The binder covers a surface of Caffeine-induced death protein 2, from Agaricomycetes, where an exposed β-strand runs beside helices bearing both hydrophobic and charged side chains. A 94-residue minibinder pairs its own strand with the target's and rests its first and third helices alongside.

Target sequence: MAPQQPQLGSLASQAPSLNPKVVHVSKSTCTDISLFKDLLREYRKLDDSINMRLNRATAAARDQARESSGRKAADDQACENIWAELVANWKRRTTLIGYCVSVVDESIDSKRSQISEKQADPAAQRRIKGEMYSDEVLRNQVHNELSVEAIIRKRSLDVFKSRCKYFTPPLTDAQAREYWEGAQR

Starting binder: SNNGDYIELEMPLFDVRKLIKLLFNMPRLDVEKYPASEELKREYERLRAEYEAAKAAADPDSEESAERATQLFDAISDVKEKILREAAEAAEAS

Predicted structure:
């Protein structure tokens, strides 16, 4: 019988490297499309590792649980933990993309205002309009990553459902349930 | 839903080494090719020297090094945009 968790906070503080890292993403990161895509690629690696992580969690639980009921409880906990991580990462990537779209939208709006201020300077207007077209291309590139996210989520969810066949998402997170139900269409 | 200059993200599986590597991969601008003010060119070179020193000194597992890389990346990006704009304005005036 494992003892009570008399110092859960103390045990949690003794597990370094498991705590999430806080990263600042700036406007300049959003406007460097190569850097932006590379950052998303790093975030997306969790989705690539679902099978490996579930294999490790179930193998460890099977070695420790001699009883059938212990093995089932450990498998359910692994599924719950992986689901929570997937949803959290999907939300974070969507938030990042939305922020960067808003950054580019602010740049476009600023240039629109500058064009209206430069009515007597046709050369400046042409230059700023060219810069605004480049911003519009950038906006489309950043916004398109939402379509890529939807494809990745569907693939990840199919893998997760095939491994966690009895799992049901908690009712406490409406966005998570939308992700779950969207894949069943 | 932004607070101006940046957004904070939690990356529970993110490798800080990868972020630092990405931030320190900015290509160098040859400022002498651009008809911009000498003041902006000097500022660019000063920031670029700090950036290369920070790259060499970076602790690849440090959030502090990632923050420093972000600050320098942003500062260089701002000055580069000013140099390119001044060069474009100079071309229009001639």
């Amino acid at each position: 019988m494992a003892p009570q968790q008399p110092q859960l906070g103390s045990l949690a503080s003794q597990a370094p490297s498991l705590n999430p890292k806080v990263v600042h993403v700036s406007k300049s990161t959003c406007t460097d499309i190569s850097l932006f895509k590379d950052l998303l690629r790093e975030y997306r690696k969790l989705d690539d590792s679902i099978n490996m992580r579930l294999n490790r969690a179930t193998a460890a639980a099977r070695d420790q649980a001699r009883e059938s009921s212990g093995r089932k409880a450990a498998d359910d906990q692994a599924c719950e933990n992986i689901w929570a991580e997937l949803v959290a990462n999907w939300k974070r990537r969507t938030t990042l993309i939305g922020y960067c779209v808003s950054v580019v939208d602010e740049s476009i709006d600023s240039k629109r205002s500058q064009i209206s201020e430069k009515q007597a300077d046709p050369a400046a207007q042409r230059r700023i309009k060219g810069e605004m077209y480049s911003d519009e291309v950038l906006r489309n590139q950043v916004h398109n990553e939402l379509s890529v996210e939807a494809i990745i989520r569907k693939r990840s969810l199919d893998v997760f459902k095939s491994r966690c066949k009895y799992f049901t998402p908690p009712l406490t997170d409406a966005q998570a349930r939308e992700y779950w139900e969207g894949a069943q269409r | 839903s932004n607070n101006g200059d940046y957004i904070e993200l939690e990356m529970p599986l993110f490798d800080v080494r990868k972020l630092i590597k990405l931030l320190f991969n900015m290509p160098r601008l040859d400022v002498e090719k651009y008809p911009a003010s000498e003041e902006l060119k000097r500022e660019y070179e000063r920031l670029r020297a700090e950036y290369e020193a920070a790259k060499a000194a970076a602790d690849p597992d440090s959030e502090e090094s990632a923050e420093r890389a972000t600050q320098l990346f942003d500062a260089i990006s701002d000055v580069k945009e000013k140099i390119l704009r001044e060069a474009a304005e100079a071309a229009e005036a001639s």

All structures and binding outcomes here come from a model, and none has been measured. Each trial is compared with the parent sequence, the best design up to that point, and only improvements are carried forward.

## Trial 1: T70→A

Binder T70, in the third helix, lightly brushes target H24 and S26. With alanine there, predicted binding is weaker. A70 only grazes H24, and binder E8 and E67 lose their hydrogen bonds to that histidine, so threonine may help organize this patch.

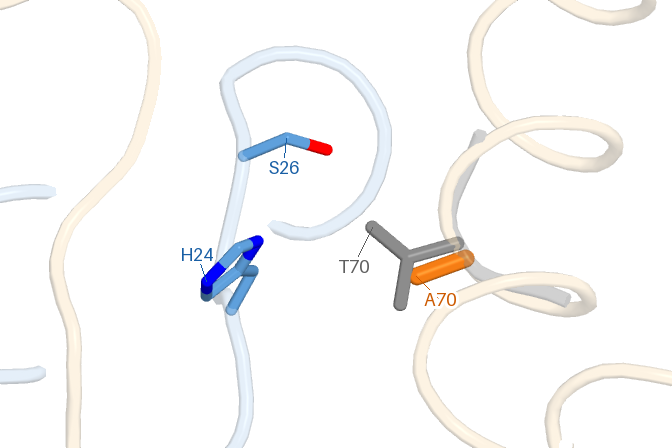
T70→A near target H24 and S26, with the old side chain gray, the new one orange and target residues blue. Only one of the repeated predictions is pictured each time, with dashes for its possible hydrogen bonds; the text follows the consensus of the predictions, so the two can differ.

## Trial 2: E67→N

One turn away, binder E67 lies against target H24 and hydrogen-bonds to it. Asparagine scores above glutamate and enters the parent sequence. N67 bonds to the backbone of H24, as binder T70 now does too. The shorter, neutral side chain may seat the helix better against the target strand.

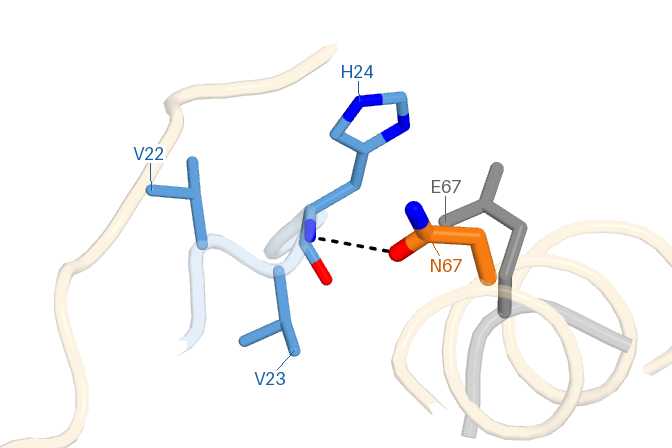
E67→N beside target V22, V23 and H24.

## Trial 3: Y6→M

On the binder's strand, Y6 touches target H24 and S26 and makes a backbone hydrogen bond to target Y99. Methionine leaves predicted binding about the same. It preserves those contacts and adds target V25, suggesting that the ring is dispensable.

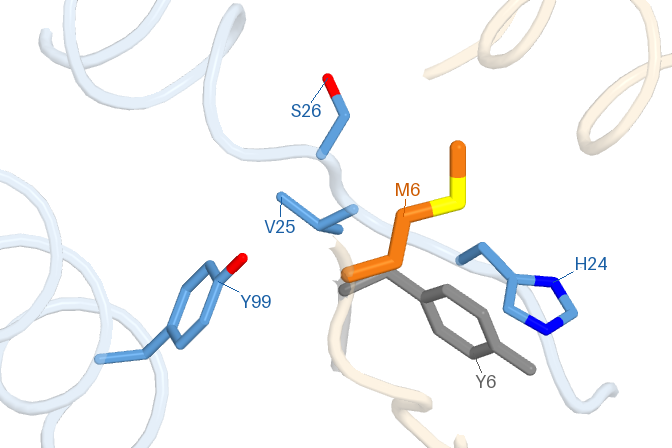
Y6→M with target H24, V25, S26 and Y99.

## Trial 4: E10→I/R85→E

Binder strand residue E10 touches target P20 and forms a salt bridge with target R92, while R85, in the third helix, sits near the like-charged target R127. The pair is predicted to be damaging. I10 rests against P20 and R92 without the salt bridge, and E85 scarcely reaches R127. A hydrophobic group may suit the R92 neighborhood poorly, though this trial cannot separate the substitutions.

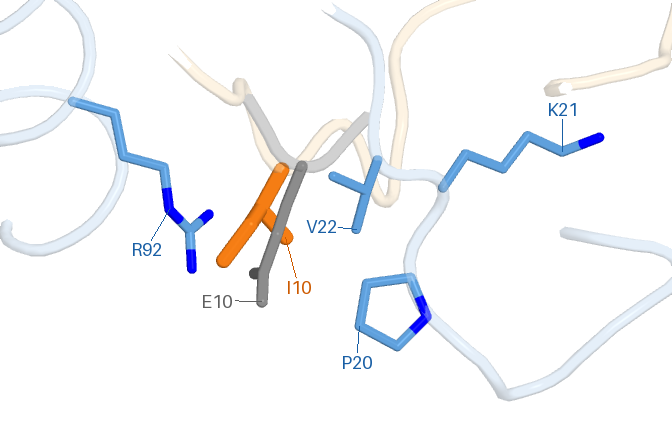
E10→I with target P20, K21, V22 and R92.

## Trial 5: D5→N/L13→I

Binder loop residue D5 bonds through its backbone to target K27 and Y99; L13, in the first helix, has no stable partner. The variant scores level with the parent sequence. N5 keeps both bonds, as expected for backbone contacts, and I13 meets target K21 without evident benefit.

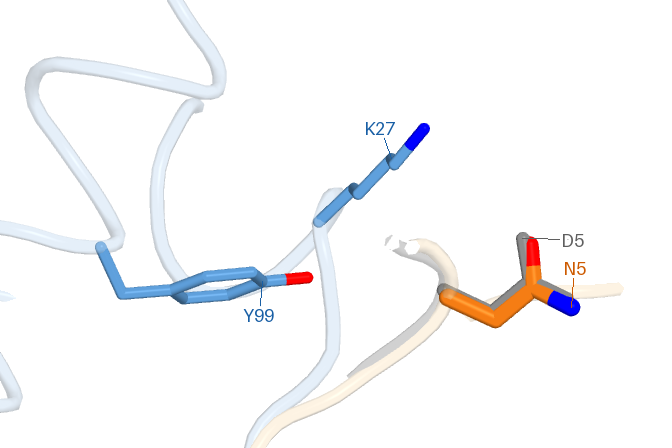
D5→N near target K27 and Y99.

## Trial 6: L19→K

L19, in the binder's first helix, leans on target V23. Lysine makes the design far less likely to bind, by the model. No reliable bound arrangement emerges, so there are no contacts to interpret, but burying a charge against a hydrophobic surface is probably costly.

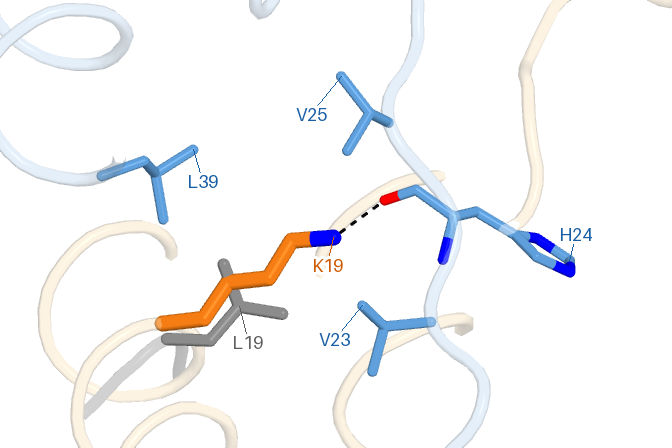
L19→K with target V23, H24, V25 and L39.

## Trial 7: E92→D

Near the binder's C-terminus, E92 contacts target A123 and forms a salt bridge with target R127. Aspartate is predicted to be tolerated. It loses the packing but retains the bridge, so the extra reach seems unimportant.

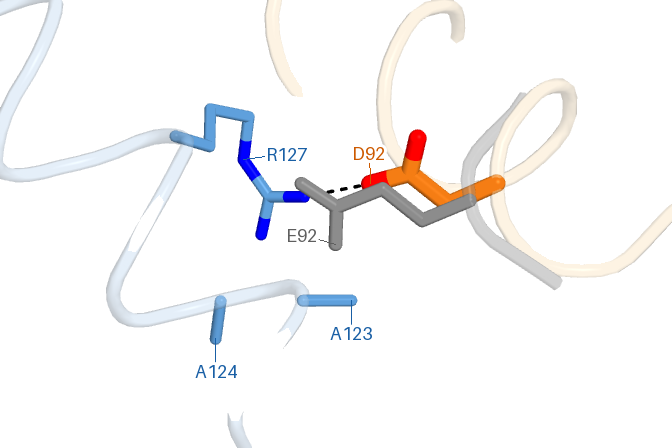
E92→D beside target A123, A124 and R127.

## Trial 8: E10→N

Besides its salt bridge to target R92, binder E10 makes backbone hydrogen bonds to target Y43 and R92. Predicted binding hardly changes with asparagine. Only the contact with target P20 remains, while binder I7 gains one with target V25. The salt bridge appears optional, so its loss alone is unlikely to explain trial 4.

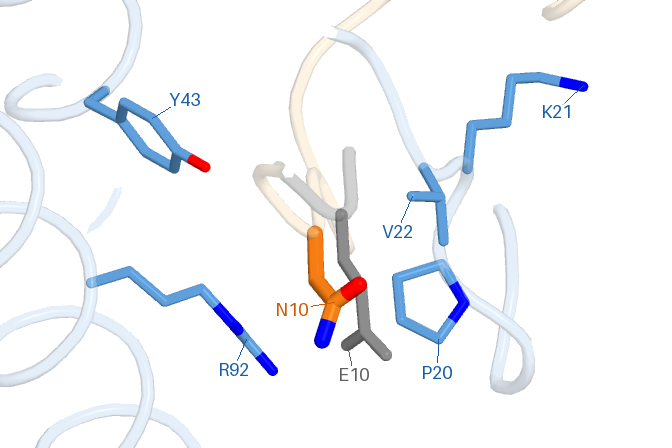
E10→N among target P20, K21, V22, Y43 and R92.

## Trial 9: L19→I/N67→D

Binder L19 touches target V23, and binder N67 bonds to the backbone of target H24. Together, these substitutions score far below the parent sequence. I19 reaches target L39 as well as V23, while D67 bonds to the H24 side chain instead of its backbone. Aspartate lacks asparagine's hydrogen-bond donor, and β-branched isoleucine suits helices less well than leucine; either could contribute.

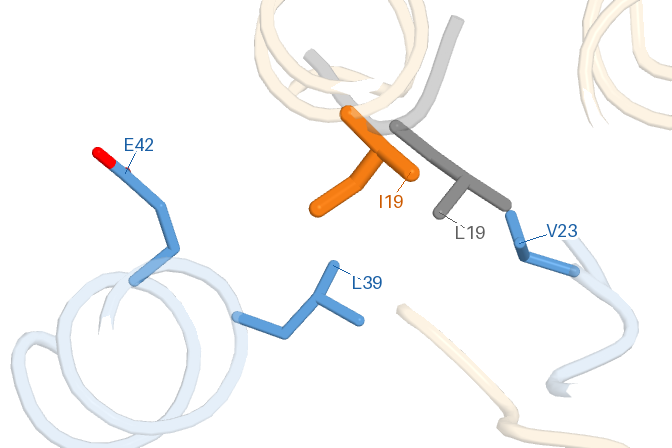
L19→I with target V23, L39 and E42.

## Trial 10: L19→F

Here binder L19, whose one partner is target V23, becomes aromatic. Predicted binding is stronger, and F19 joins the parent sequence. The ring spans target V23, V25 and L39, probably filling the hydrophobic space between the target's strand and helix more completely.

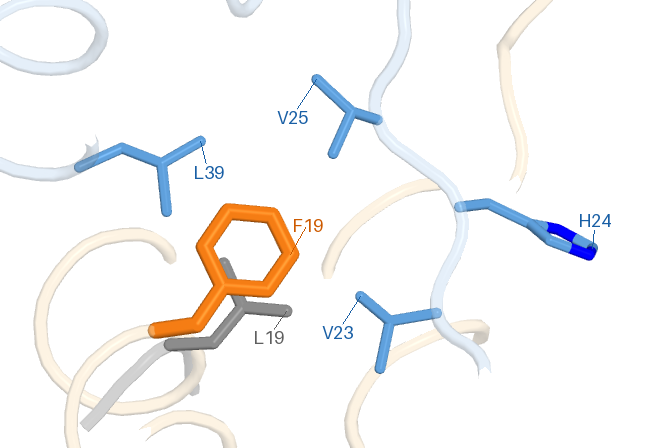
L19→F with target V23, H24, V25 and L39.

## Trial 11: G4→I/D78→N

Binder loop residue G4 skims target K27 and Y99, and D78, in the third helix, makes no lasting contact. The model finds little difference after the substitutions. I4 lies against K27 and makes a backbone bond to Y99, N78 grazes target S28, and binder D74 loses its bond to target S26. These peripheral changes may be small or may cancel.

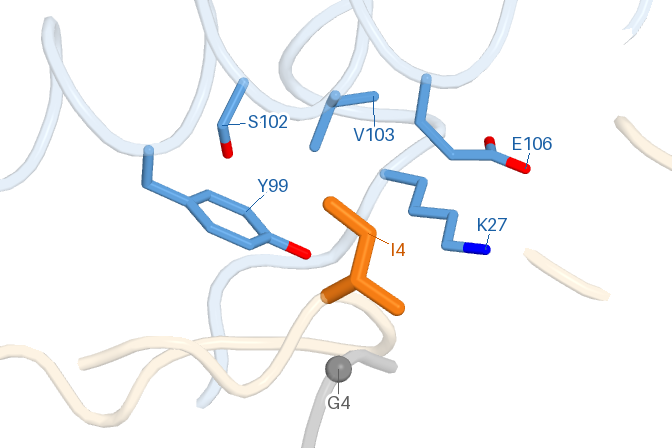
G4→I near target K27, Y99, S102, V103 and E106.

## Trial 12: E8→D/F14→E

Binder strand residue E8 rests on target V22, while F14, in the first helix, has no consistent contact in the parent sequence. The pair is predicted to be tolerated. D8 keeps V22 and adds a hydrogen bond to target H24. E14 stays unengaged, which may explain why a charge is acceptable there.

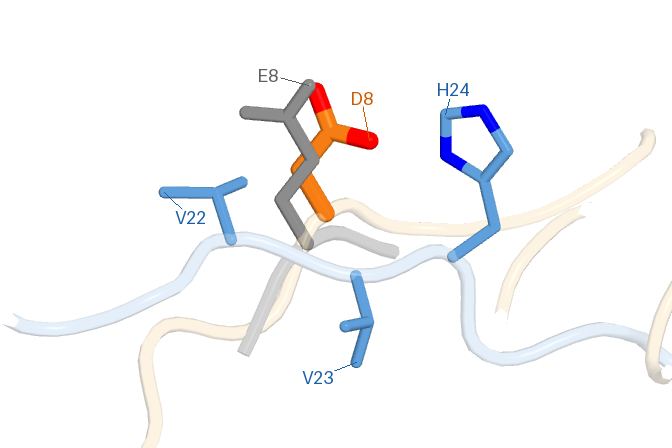
E8→D beside target V22, V23 and H24.

## Trial 13: V16→W

V16, in the binder's first helix, sits against target K21. Tryptophan makes predicted binding much weaker. It touches target K21, V22 and V23, but binder E63 loses its contact with K21 and its bond to the V22 backbone, and binder A66 loses V23. The bulky ring seems to crowd out the third helix.

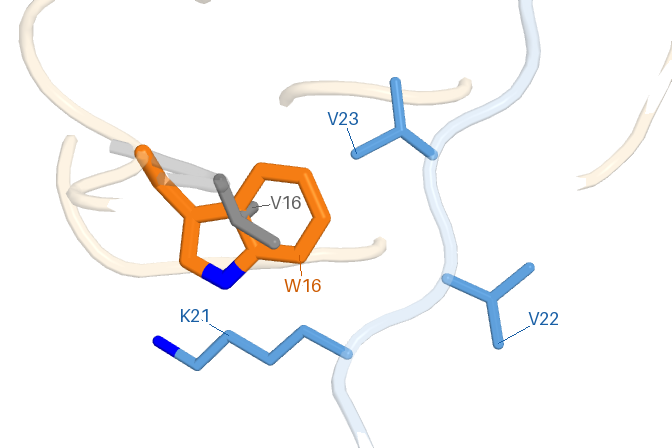
V16→W with target K21, V22 and V23.

## Trial 14: K18→R

Also in the first helix, binder K18 forms a salt bridge with target E42, close to the positive target K45. Arginine scores about the same. It keeps the bridge and no longer sits close to K45, so either positive side chain apparently serves.

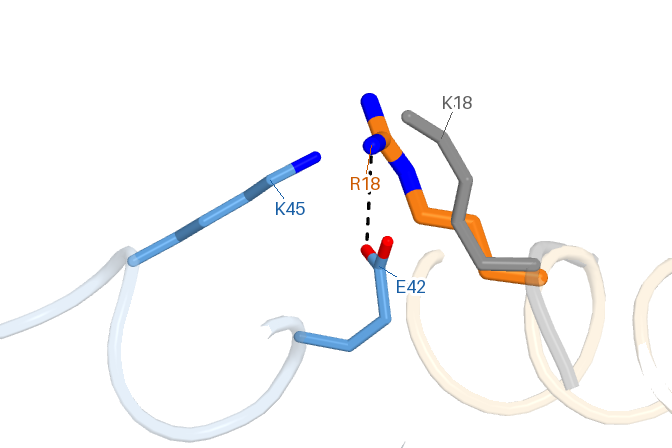
K18→R near target E42 and K45.

## Trial 15: M11→K

M11 ends the binder's strand, pairing backbones with target K21 while its side chain contacts target V23 and Y43. Lysine is predicted to be severely damaging. The backbone pairing survives, but the side chain leaves V23 and Y43 for K21, and binder E10 loses its bond to Y43. This hydrophobic site probably cannot accommodate a charge.

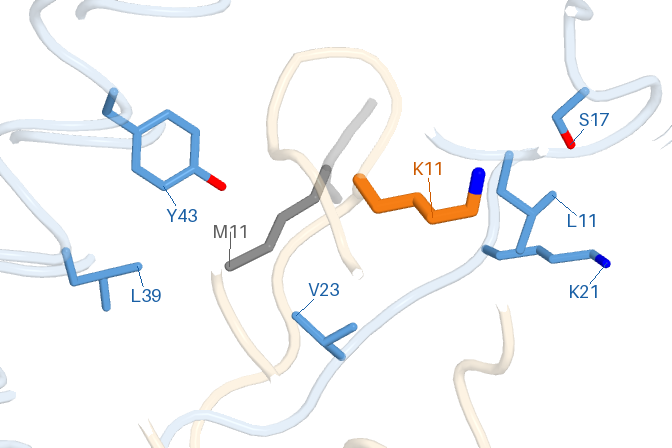
Binder M11→K among target L11, S17, K21, V23, L39 and Y43.

## Trial 16: D15→V/D74→A

Binder D15, in the first helix, just reaches target E42 and Y43; D74, in the third, hydrogen-bonds to target S26 and S28. This variant scores far above the parent sequence and replaces it. V15 and binder P12 now pack against Y43, while A74 only brushes the serines. Removing an acid near E42 and covering Y43 could explain the gain, but neither substitution is tested alone.

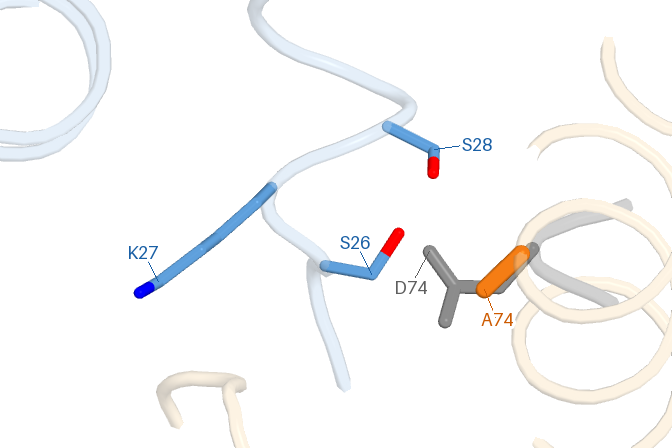
D74→A beside target S26, K27 and S28.

## Trial 17: R85→E

Binder R85 still sits near the positive target R127. Reversing its charge leaves predicted binding essentially unchanged, so the parent sequence keeps arginine. E85 finds no steady partner. This points toward E10→I as the problem in trial 4, although the surrounding sequence now differs.

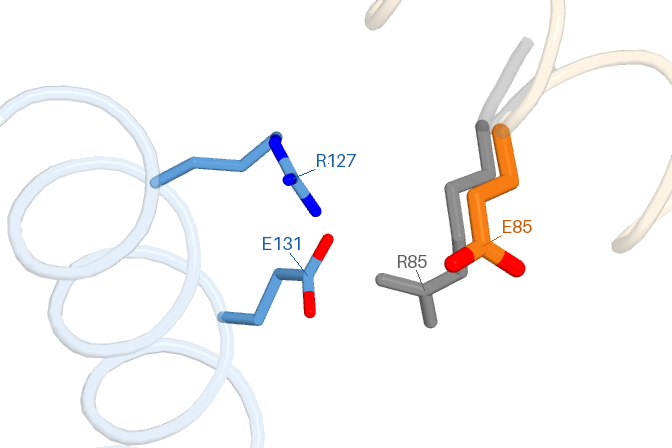
R85→E near target R127 and E131.

## What the target wants

The best design carries D15→V/L19→F/E67→N/D74→A, and its predicted binding is far stronger than that of the starting binder.

Final binder: SNNGDYIELEMPLFVVRKFIKLLFNMPRLDVEKYPASEELKREYERLRAEYEAAKAAADPDSEESANRATQLFAAISDVKEKILREAAEAAEAS

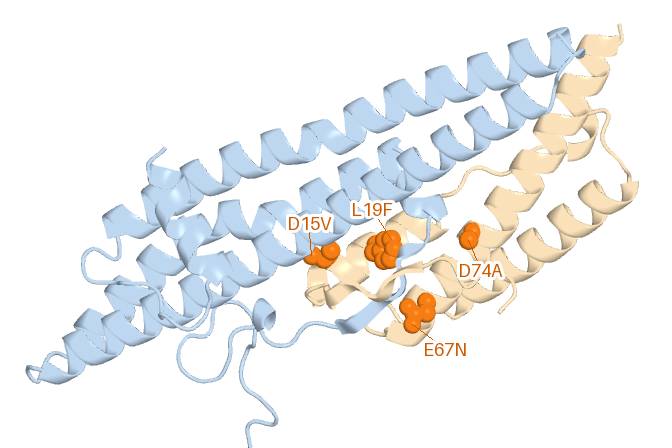
The final complex, with the target pale blue, the binder pale orange and side chains that differ from the start as orange spheres.

The predictions favor a binder whose strand residues I7, L9 and M11 pair with the backbone of target V25, V23 and K21, backed by hydrophobic packing over target V23, V25, L39 and Y43. In the binder, that means methionine at 11, phenylalanine at 19 and a compact residue such as valine at 16. Valine at 15 and alanine at 74 are favored together over two aspartates. Along the third helix, the neutral polar side chains N67 and T70 suit the backbone of target H24.

The model is more permissive toward the rim, where the substitutions tried at binder positions 6, 18, 85 and 92 change little. It disfavors lysine at 11 or 19, tryptophan at 16, alanine at 70, the combination of I19 with D67, and probably isoleucine at 10. Above all, the predictions favor filling the hydrophobic center without burying a charge or displacing neighboring contacts.